The starting design is an 83-residue minibinder of four helices, modelled against a bacterial cupin domain-containing protein.

Target sequence: MEMETMKKILATALPLALMGVEPASAEGVAVSPNGSRAHAIGPAQNFTGHVLVEPLFAVHQNKRSIGGHVTFSPGARSAWHVHSTGQVLIVTDGVGWIQEDGGAKREIRAGDVVWTAAGVKHWHGATATTSMRHISITFPDDPAVPGGWMEHVIDEQYLN

Starting design: SKRRKFAKEILEELKEFVKSFYRSSDFQYLPLEEFKEFFKDRGVDYRDILSDEVLEKLAEAFRESGKEFEELMEEILEALDEE

Modelled complex:
Amino acid sequence: MEMETMKKILATALPLALMGVEPASAEGVAVSPNGSRAHAIGPAQNFTGHVLVEPLFAVHQNKRSIGGHVTFSPGARSAWHVHSTGQVLIVTDGVGWIQEDGGAKREIRAGDVVWTAAGVKHWHGATATTSMRHISITFPDDPAVPGGWMEHVIDEQYLN
Amino acid sequence: SKRRKFAKEILEELKEFVKSFYRSSDFQYLPLEEFKEFFKDRGVDYRDILSDEVLEKLAEAFRESGKEFEELMEEILEALDEE
Repeated sequence: MEMETMKKILATALPLALMGVEPASAEGVAVSPNGSRAHAIGPAQNFTGHVLVEPLFAVHQNKRSIGGHVTFSPGARSAWHVHSTGQVLIVTDGVGWIQEDGGAKREIRAGDVVWTAAGVKHWHGATATTSMRHISITFPDDPAVPGGWMEHVIDEQYLN
Repeated sequence: SKRRKFAKEILEELKEFVKSFYRSSDFQYLPLEEFKEFFKDRGVDYRDILSDEVLEKLAEAFRESGKEFEELMEEILEALDEE
């Protein structure tokens, strides 16, 4: 049933449909108003607890970085992960924790700026009793550096 | 056909592009415009391969999970093979 619908859609798309002229992309200064951007739920594959993600700017417009404004509810945190080209976090609200693999858990709070170097395994999130929001800026993937999302941070690690 | 083989090759490249994005970002959200730009960067009008509806479904599936994206992509690839 879904396969037959997919075949109809693909067959319709293969002939060039009559199209209007695509609008030219905007150049110069562009403003993305607060409140105009879609939000997404952070997937349970990559997060424990409730996480809300607001993508900040399009990758194709800025091929040098990816940006999101991420909100962690109390107890929520990322899985362990690595960014092959590093990551900037700018804490905008609340209090959270961050930990490098093999290091001590550190508190981060509104106004703090965090740099995690390429290849560094880490996690971050809210504290058990506070929410935390941060801007995340990451950069184009370097396939020569192993990276990606890894195991969830279990409660024992999170609370220690 | 050559058209279907080309479409399959481009869609396999899209799978790798999405995987690379997943590894490089803190969040799993790739706007529909980024999917369109993927094809444009390769000199391909995506409408020659996928309808707007299917492309929108791919973007929505990725937002839900990487597994849903992979499953939908497999359905699309199977549909191309049945010709």

The end of the binder's first helix and the loop after it sit against the target's strands and neighbouring loops, with binder Asp26 among a cluster of histidines and binder Phe27 on a nonpolar patch. The second helix runs past target His60 and Lys63, and scattered contacts reach the target's N-terminal segment. The structures and binding effects described here come from prediction, so they are plausible estimates and not measurements. Each mutant is compared with the baseline, the best design up to that point.

## Mutant 1

This mutant combines R3V, D26K, E33T and R47Y. Binder Asp26 hydrogen-bonds to target His81, His83, Gln87, His124 and Ser136. Binder Arg3 rests on target Leu14, Arg47 grazes target Ala13, and Glu33 has no stable partner. Computed binding goes down, and the mutant cannot be placed reliably. A long, positive lysine probably suits the histidine pocket poorly, though the other changes may contribute.

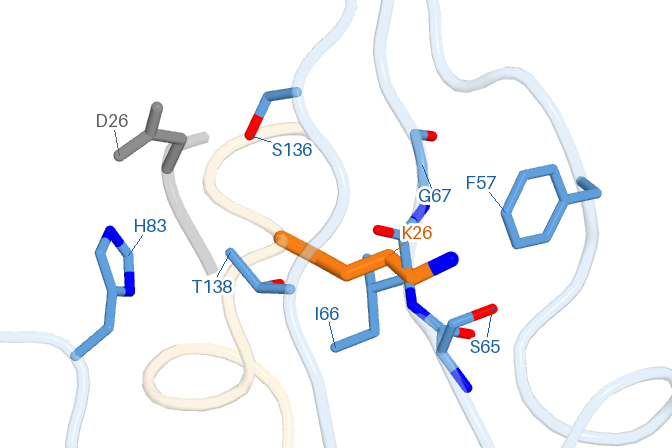
D26K laid onto the earlier pose, with the old side chain gray, the new one orange, and target residues including His83, Ser136 and Thr138 blue. Throughout, dashed lines are the polar contacts of just the one model drawn; a bond that most other predictions lack is treated as absent in the text.

## Mutant 2

F27H replaces the loop phenylalanine lying against target Val53, Pro55, Ile66, Gly67 and Gly68. Predicted binding is essentially unchanged, and the starting design remains the baseline. Histidine keeps a flat ring while adding polarity, but the pose is too uncertain to show how it is accommodated.

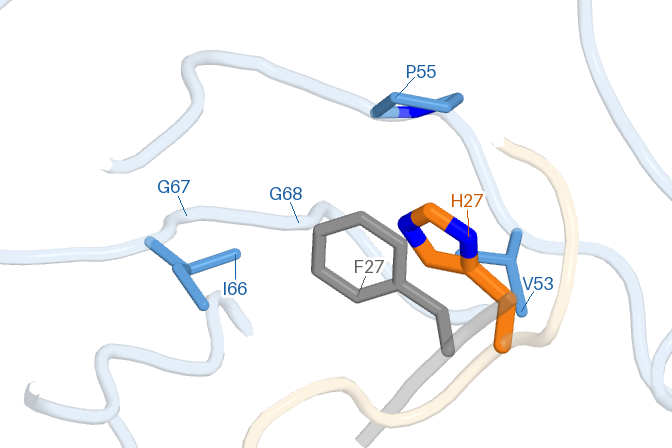
F27H beside target Val53, Pro55, Ile66, Gly67 and Gly68.

## Mutant 3

D26L and F27Q alter the binder's contacts with the histidine pocket and the nonpolar patch, while E33D and E34K fall in its second helix. Of that latter pair only Glu34 engages the target, at Ala58 and His60. The mutant is a poorer predicted binder, with no dependable pose. Leucine cannot reproduce the aspartate's hydrogen bonds and glutamine brings an amide to a nonpolar surface, but neither effect is isolated.

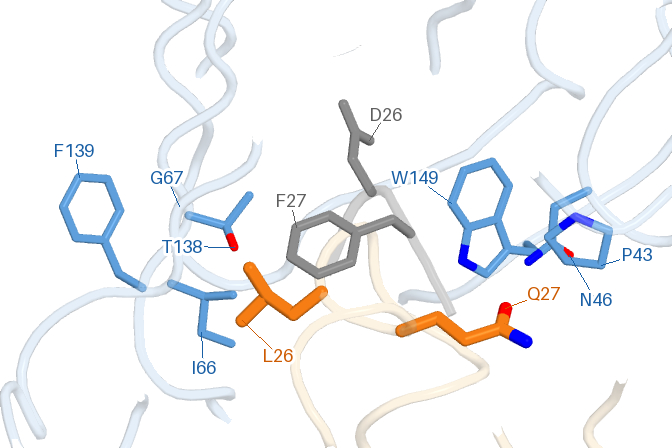
D26L and F27Q laid onto the earlier pose, near target Asn46, Ile66, Thr138 and Trp149.

## Mutant 4

The changes are S24A, E34D, V54L and E64K. Binder Ser24 bonds through its backbone to target His83 and Thr138 and touches Asp141. Binder Glu34 meets target Ala58 and His60, Val54 lies on target Met6 and Ile9, and Glu64 makes no lasting contact. The mutant comes out ahead in the prediction and becomes the baseline.

Ala24 keeps the serine's contacts, suggesting that the hydroxyl is dispensable. The shorter Asp34 adds a hydrogen bond to the backbone of target Val59, Leu54 lies on target Thr5 and Ile9, and Lys64 stays free. The added bond may help, although the credit cannot be divided.

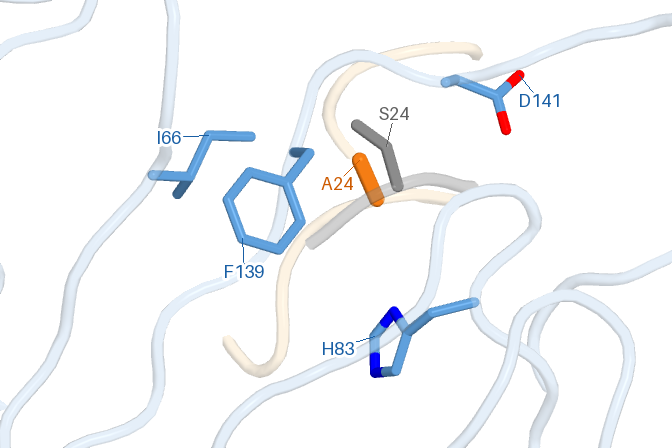
S24A with target Ile66, His83, Phe139 and Asp141.

## Mutant 5

R47P and L50E change a binder loop in which Arg47 brushes target Thr12 and Leu50 rests on target Ile9. E75Q changes a fourth-helix position outside the interface. Together they are predicted to weaken binding greatly, and no reliable pose emerges. Proline may distort the loop, and glutamate would put a charge at a hydrophobic contact.

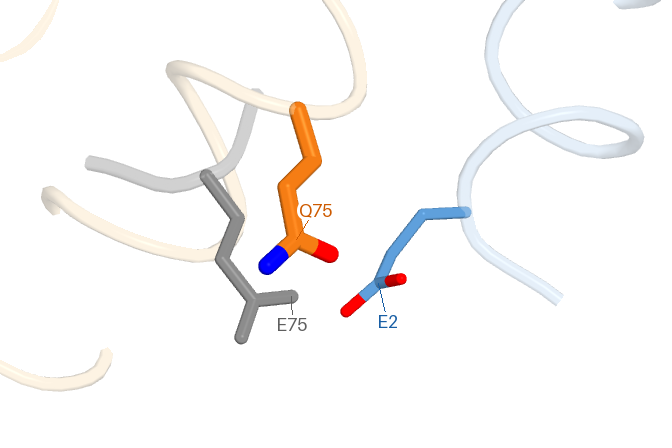
E75Q laid onto the earlier pose, with target Glu2.

## Mutant 6

R4K exchanges one positive side chain for another in the first helix, where the arginine touches target Leu10. Computed binding holds about level, and the change is not kept. Lysine makes no persistent contact, which suggests that the arginine's contact matters little.

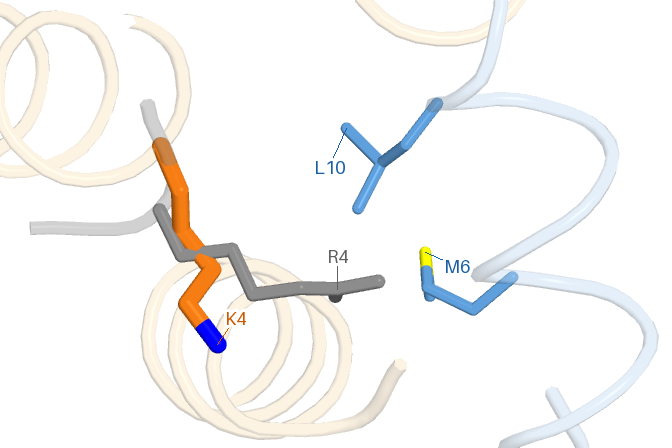
R4K near target Met6 and Leu10.

## Mutant 7

Y22P replaces a tyrosine late in the first helix that hydrogen-bonds to target Gln45 and Asn46 and holds Trp149 through both packing and a backbone bond. Computed binding drops sharply, and the binder's placement becomes uncertain. Proline lacks both the aromatic ring and the backbone NH, so it may remove packing while also deforming the helix.

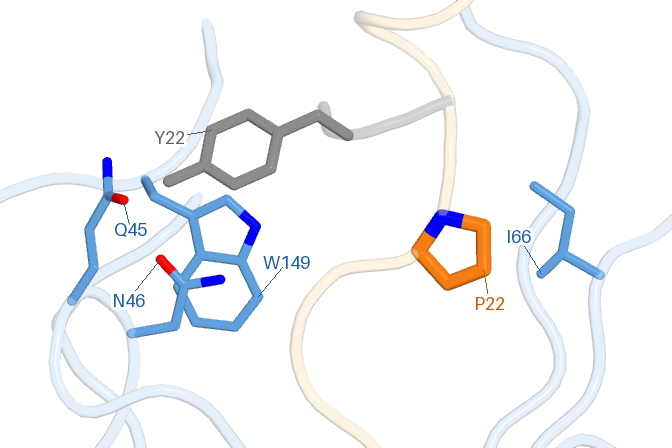
Y22P laid onto the earlier pose, with target Gln45, Asn46, Ile66 and Trp149.

## Mutant 8

R3T, D41E and S65G come together. Binder Arg3 only grazes target Ala13, Asp41 in the second helix forms a salt bridge with target Lys63, and loop residue Ser65 has no regular partner. The combination is predicted to improve binding greatly, and it becomes the baseline.

Thr3 has no stable contact, Glu41 keeps the salt bridge, and Gly65 lightly meets target Pro43 and Gln45. Binder Gln28 gains packing against target Asn46 and Trp149, as does binder Asp26 against target His83, although bonds to target Gln87 and the His60 backbone disappear. Glycine may let its loop settle closer, but this mutant alone cannot establish that.

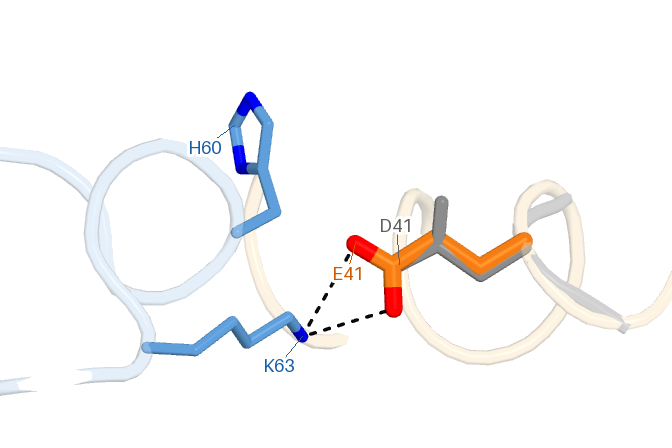
D41E with target His60 and Lys63, the old binder laid onto the new pose.

## Mutant 9

F27H returns on the current baseline, where the phenylalanine still covers target Val53, Pro55 and Ile66 through Gly68. This time the mutant comes out far behind in the prediction. His27 retains only Val53 and Pro55 of that patch, and the binder's neighbouring Asp26 and Gln28 lose some packing. The smaller, polar ring seems to fill the site less well. Since the same change is neutral in the starting design, its cost apparently depends on the surrounding interface.

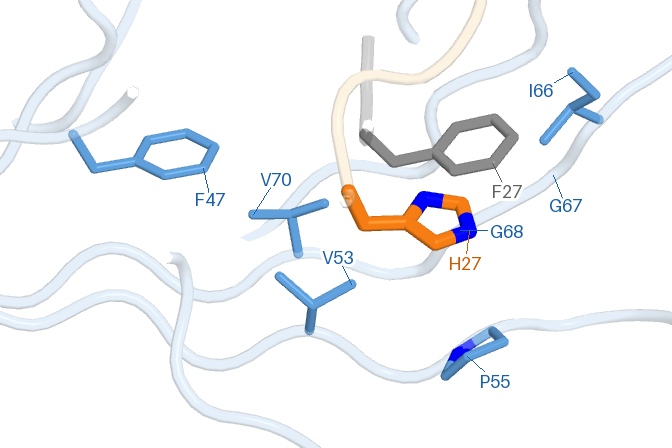
F27H among target Phe47, Val53, Pro55, Ile66 and Val70.

## Mutant 10

Here F27H is joined by Y22D, Q28G and K67E. Besides the phenylalanine's patch, these affect target Asn46 and Trp149, which both Tyr22 and Gln28 of the binder touch, target Pro43 beside Gln28, and target Gln45, held by binder Lys67. The set is predicted to impair binding.

Asp22 keeps only its backbone bond to target Trp149, His27 again covers less of the patch, and Gly28 and Glu67 make only glancing contacts. Lost packing is a likely cause, though the contacts do not explain why the penalty is milder than for F27H alone.

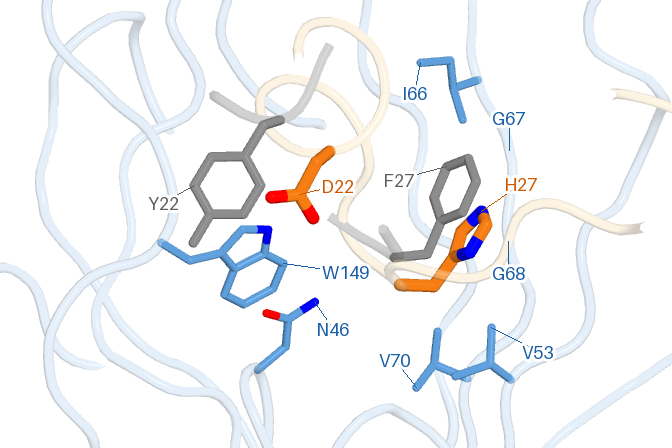
F27H and Y22D with target Asn46, Val53, Ile66 and Trp149.

## Mutant 11

This mutant carries Y22N, A24N, E37D and G65D. In the baseline, Tyr22 engages target Asn46 and Trp149, Ala24 meets target His83, Thr138 and Asp141, Glu37 leans on target His60, and Gly65 skims target Pro43 and Gln45. The result is a much poorer predicted binder without a trustworthy pose. Loss of the tyrosine ring or crowding at the two small residues could be responsible.

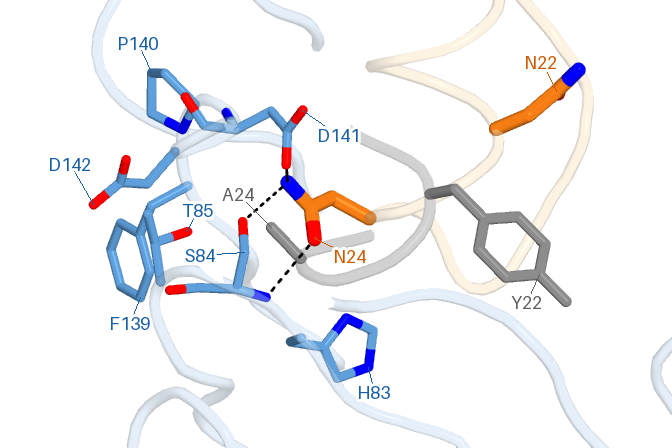
A24N and Y22N with target His83, Ser84, Phe139 and Asp141.

## Mutant 12

The changes are R23E, F27N, E37L and E68Q. Binder Arg23 forms a salt bridge with target Asp141 and bonds to the target backbone at Asp142, Val145 and Gly147. Binder Phe27 covers the nonpolar patch, Glu37 touches target His60, and Glu68 is unengaged. Computed binding falls steeply, leaving no well-defined pose. Glutamate would probably repel target Asp141, and asparagine may compound this by covering less of the patch.

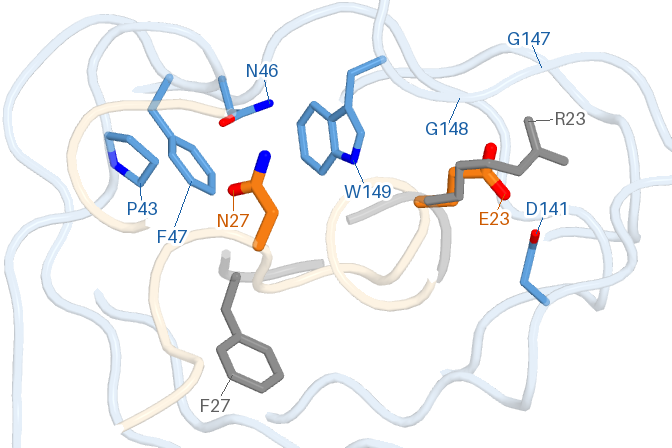
R23E and F27N laid onto the earlier pose, near target Phe47, Asp141, Gly147 and Trp149.

## Mutant 13

G66Y adds a large ring at the start of the fourth helix, where the glycine backbone hydrogen-bonds to target Gln45. The change is predicted to strengthen binding and is carried forward. Tyr66 keeps that bond, while binder Arg63 now reaches target Ala40 and binder Glu68 bonds to target Gln45. Hydrogen bonds to target Asn46, His60 and Ser136 are lost. The ring has no evident partner, so it may act indirectly by repositioning this part of the binder.

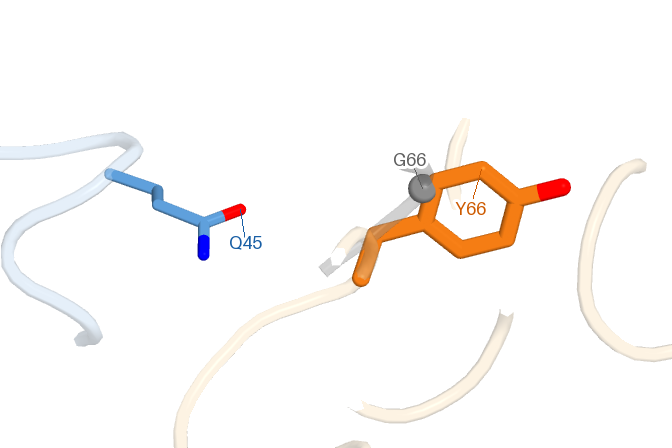
G66Y beside target Gln45.

## Mutant 14

Q28G removes the loop side chain that nestles against target Pro43, Asn46 and Trp149. Computed binding goes down. Glycine scarcely reaches the first two and loses the tryptophan, while binder Tyr29 parts from target Ala38 and His39. The glutamine probably both fills this space and steadies the loop.

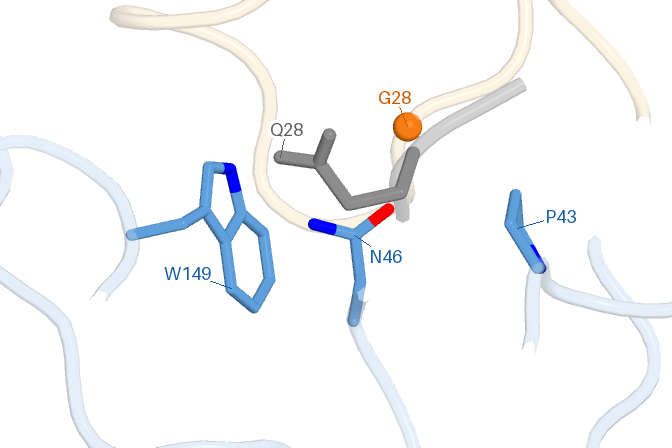
Q28G with target Pro43, Asn46 and Trp149.

## Mutant 15

Q28I replaces the same glutamine, alongside D48L and Y66S. Binder Asp48 lies against target Ile9, and the Tyr66 backbone bonds to target Gln45. The mutant falls far behind in the prediction, and its pose shifts. Ile28 moves to target Ile66, Leu48 engages target Leu14, Leu16 and Ala17, and Ser66 hardly meets target Gln45. New hydrophobic contacts near the target's N-terminus seem a poor trade for packing lost at target His83, Gln87 and Trp149.

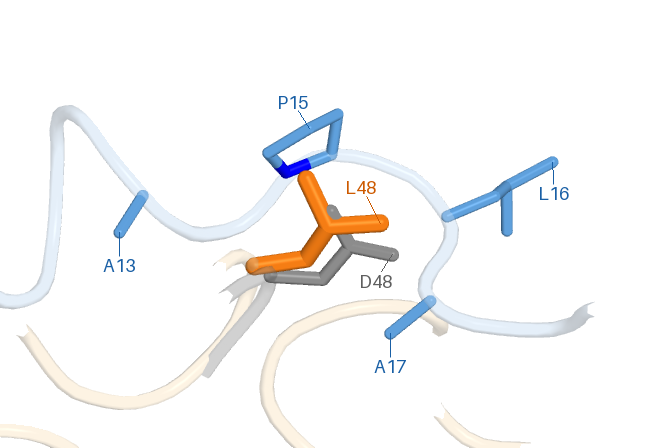
D48L with target Ala13, Pro15, Leu16 and Ala17, the old binder laid onto the new pose.

## Mutant 16

G65S restores the original serine where the glycine lightly touches target Pro43 and Gln45. The reversion is predicted to weaken binding. Ser65 presses against target Gln45, but binder Glu68 loses its bond to that residue, and packing on target His39 and Pro55 is reduced. Although hydrogen bonds return elsewhere, even a small side chain appears to disturb the fit, which supports a role for glycine in mutant 8.

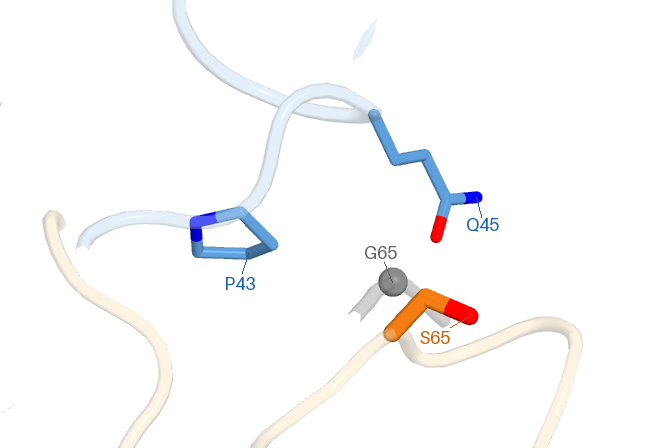
G65S next to target Pro43 and Gln45.

## Mutant 17

F6V, R23A, F27M and Q28F are combined. Binder Phe6 is outside the interface, whereas Arg23 holds the loop around target Asp141, Phe27 covers the nonpolar patch, and Gln28 meets target Pro43, Asn46 and Trp149. Computed binding declines greatly, and the binder shifts.

Val6 remains free, Ala23 loses the salt bridge and the bonds to that loop's backbone, and Met27 misses target Ile66 and Gly68. Phe28 adds a contact with target Phe47, but the losses presumably outweigh it.

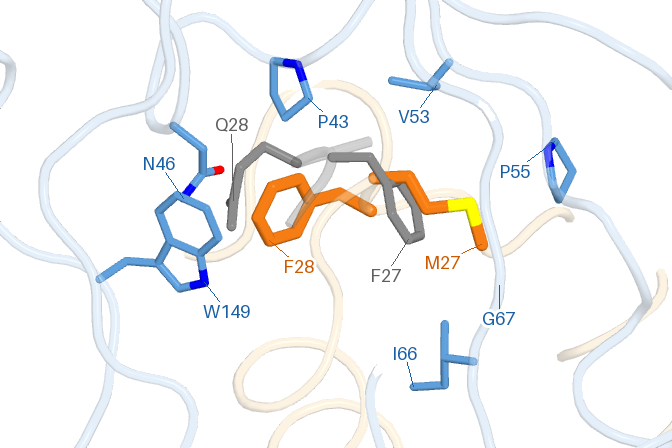
F27M and Q28F with target Pro43, Asn46, Val53, Pro55 and Trp149.

## What the predictions favour

The best design is mutant 13, a far better predicted binder than the start, with a confidently modelled interface. It carries R3T, S24A, E34D, D41E, V54L, E64K, S65G and G66Y.

Final design: SKTRKFAKEILEELKEFVKSFYRASDFQYLPLEDFKEFFKERGVDYRDILSDELLEKLAEAFRKGYKEFEELMEEILEALDEE

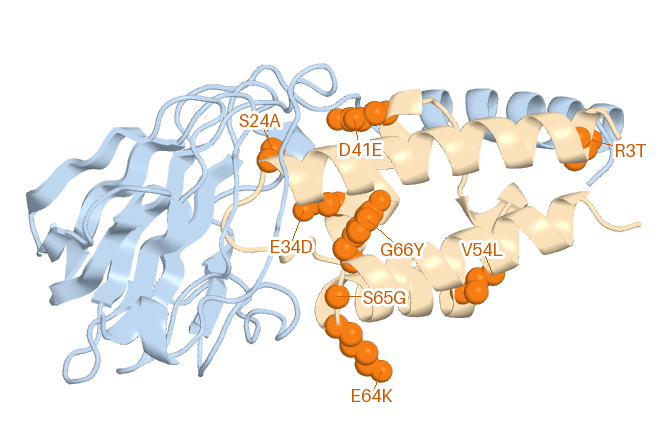
The final complex, with the target pale blue, the binder pale orange, and side chains that differ from the start as orange spheres.

The predictions favour an interface centred on binder residues 22 to 29. Single changes support phenylalanine at 27 on the target's nonpolar strand patch, glutamine over glycine at 28, and tyrosine over proline at 22, the last two against target Trp149. Arginine at 23 facing target Asp141 and aspartate at 26 in the histidine pocket also appear important, though they are replaced only in combinations. Position 24 bonds through its backbone and accommodates a small residue.

Around this core, the predictions prefer glycine at binder position 65 and tyrosine at 66, near target Gln45. Acidic residues at 34 and 41 complement the target's Val59 backbone and Lys63, although their separate contributions are unresolved. The predictions disfavour designs that reverse the central charges, put proline into contacting segments, strip side chains from the central loop, or gain peripheral hydrophobic contacts at the expense of the core.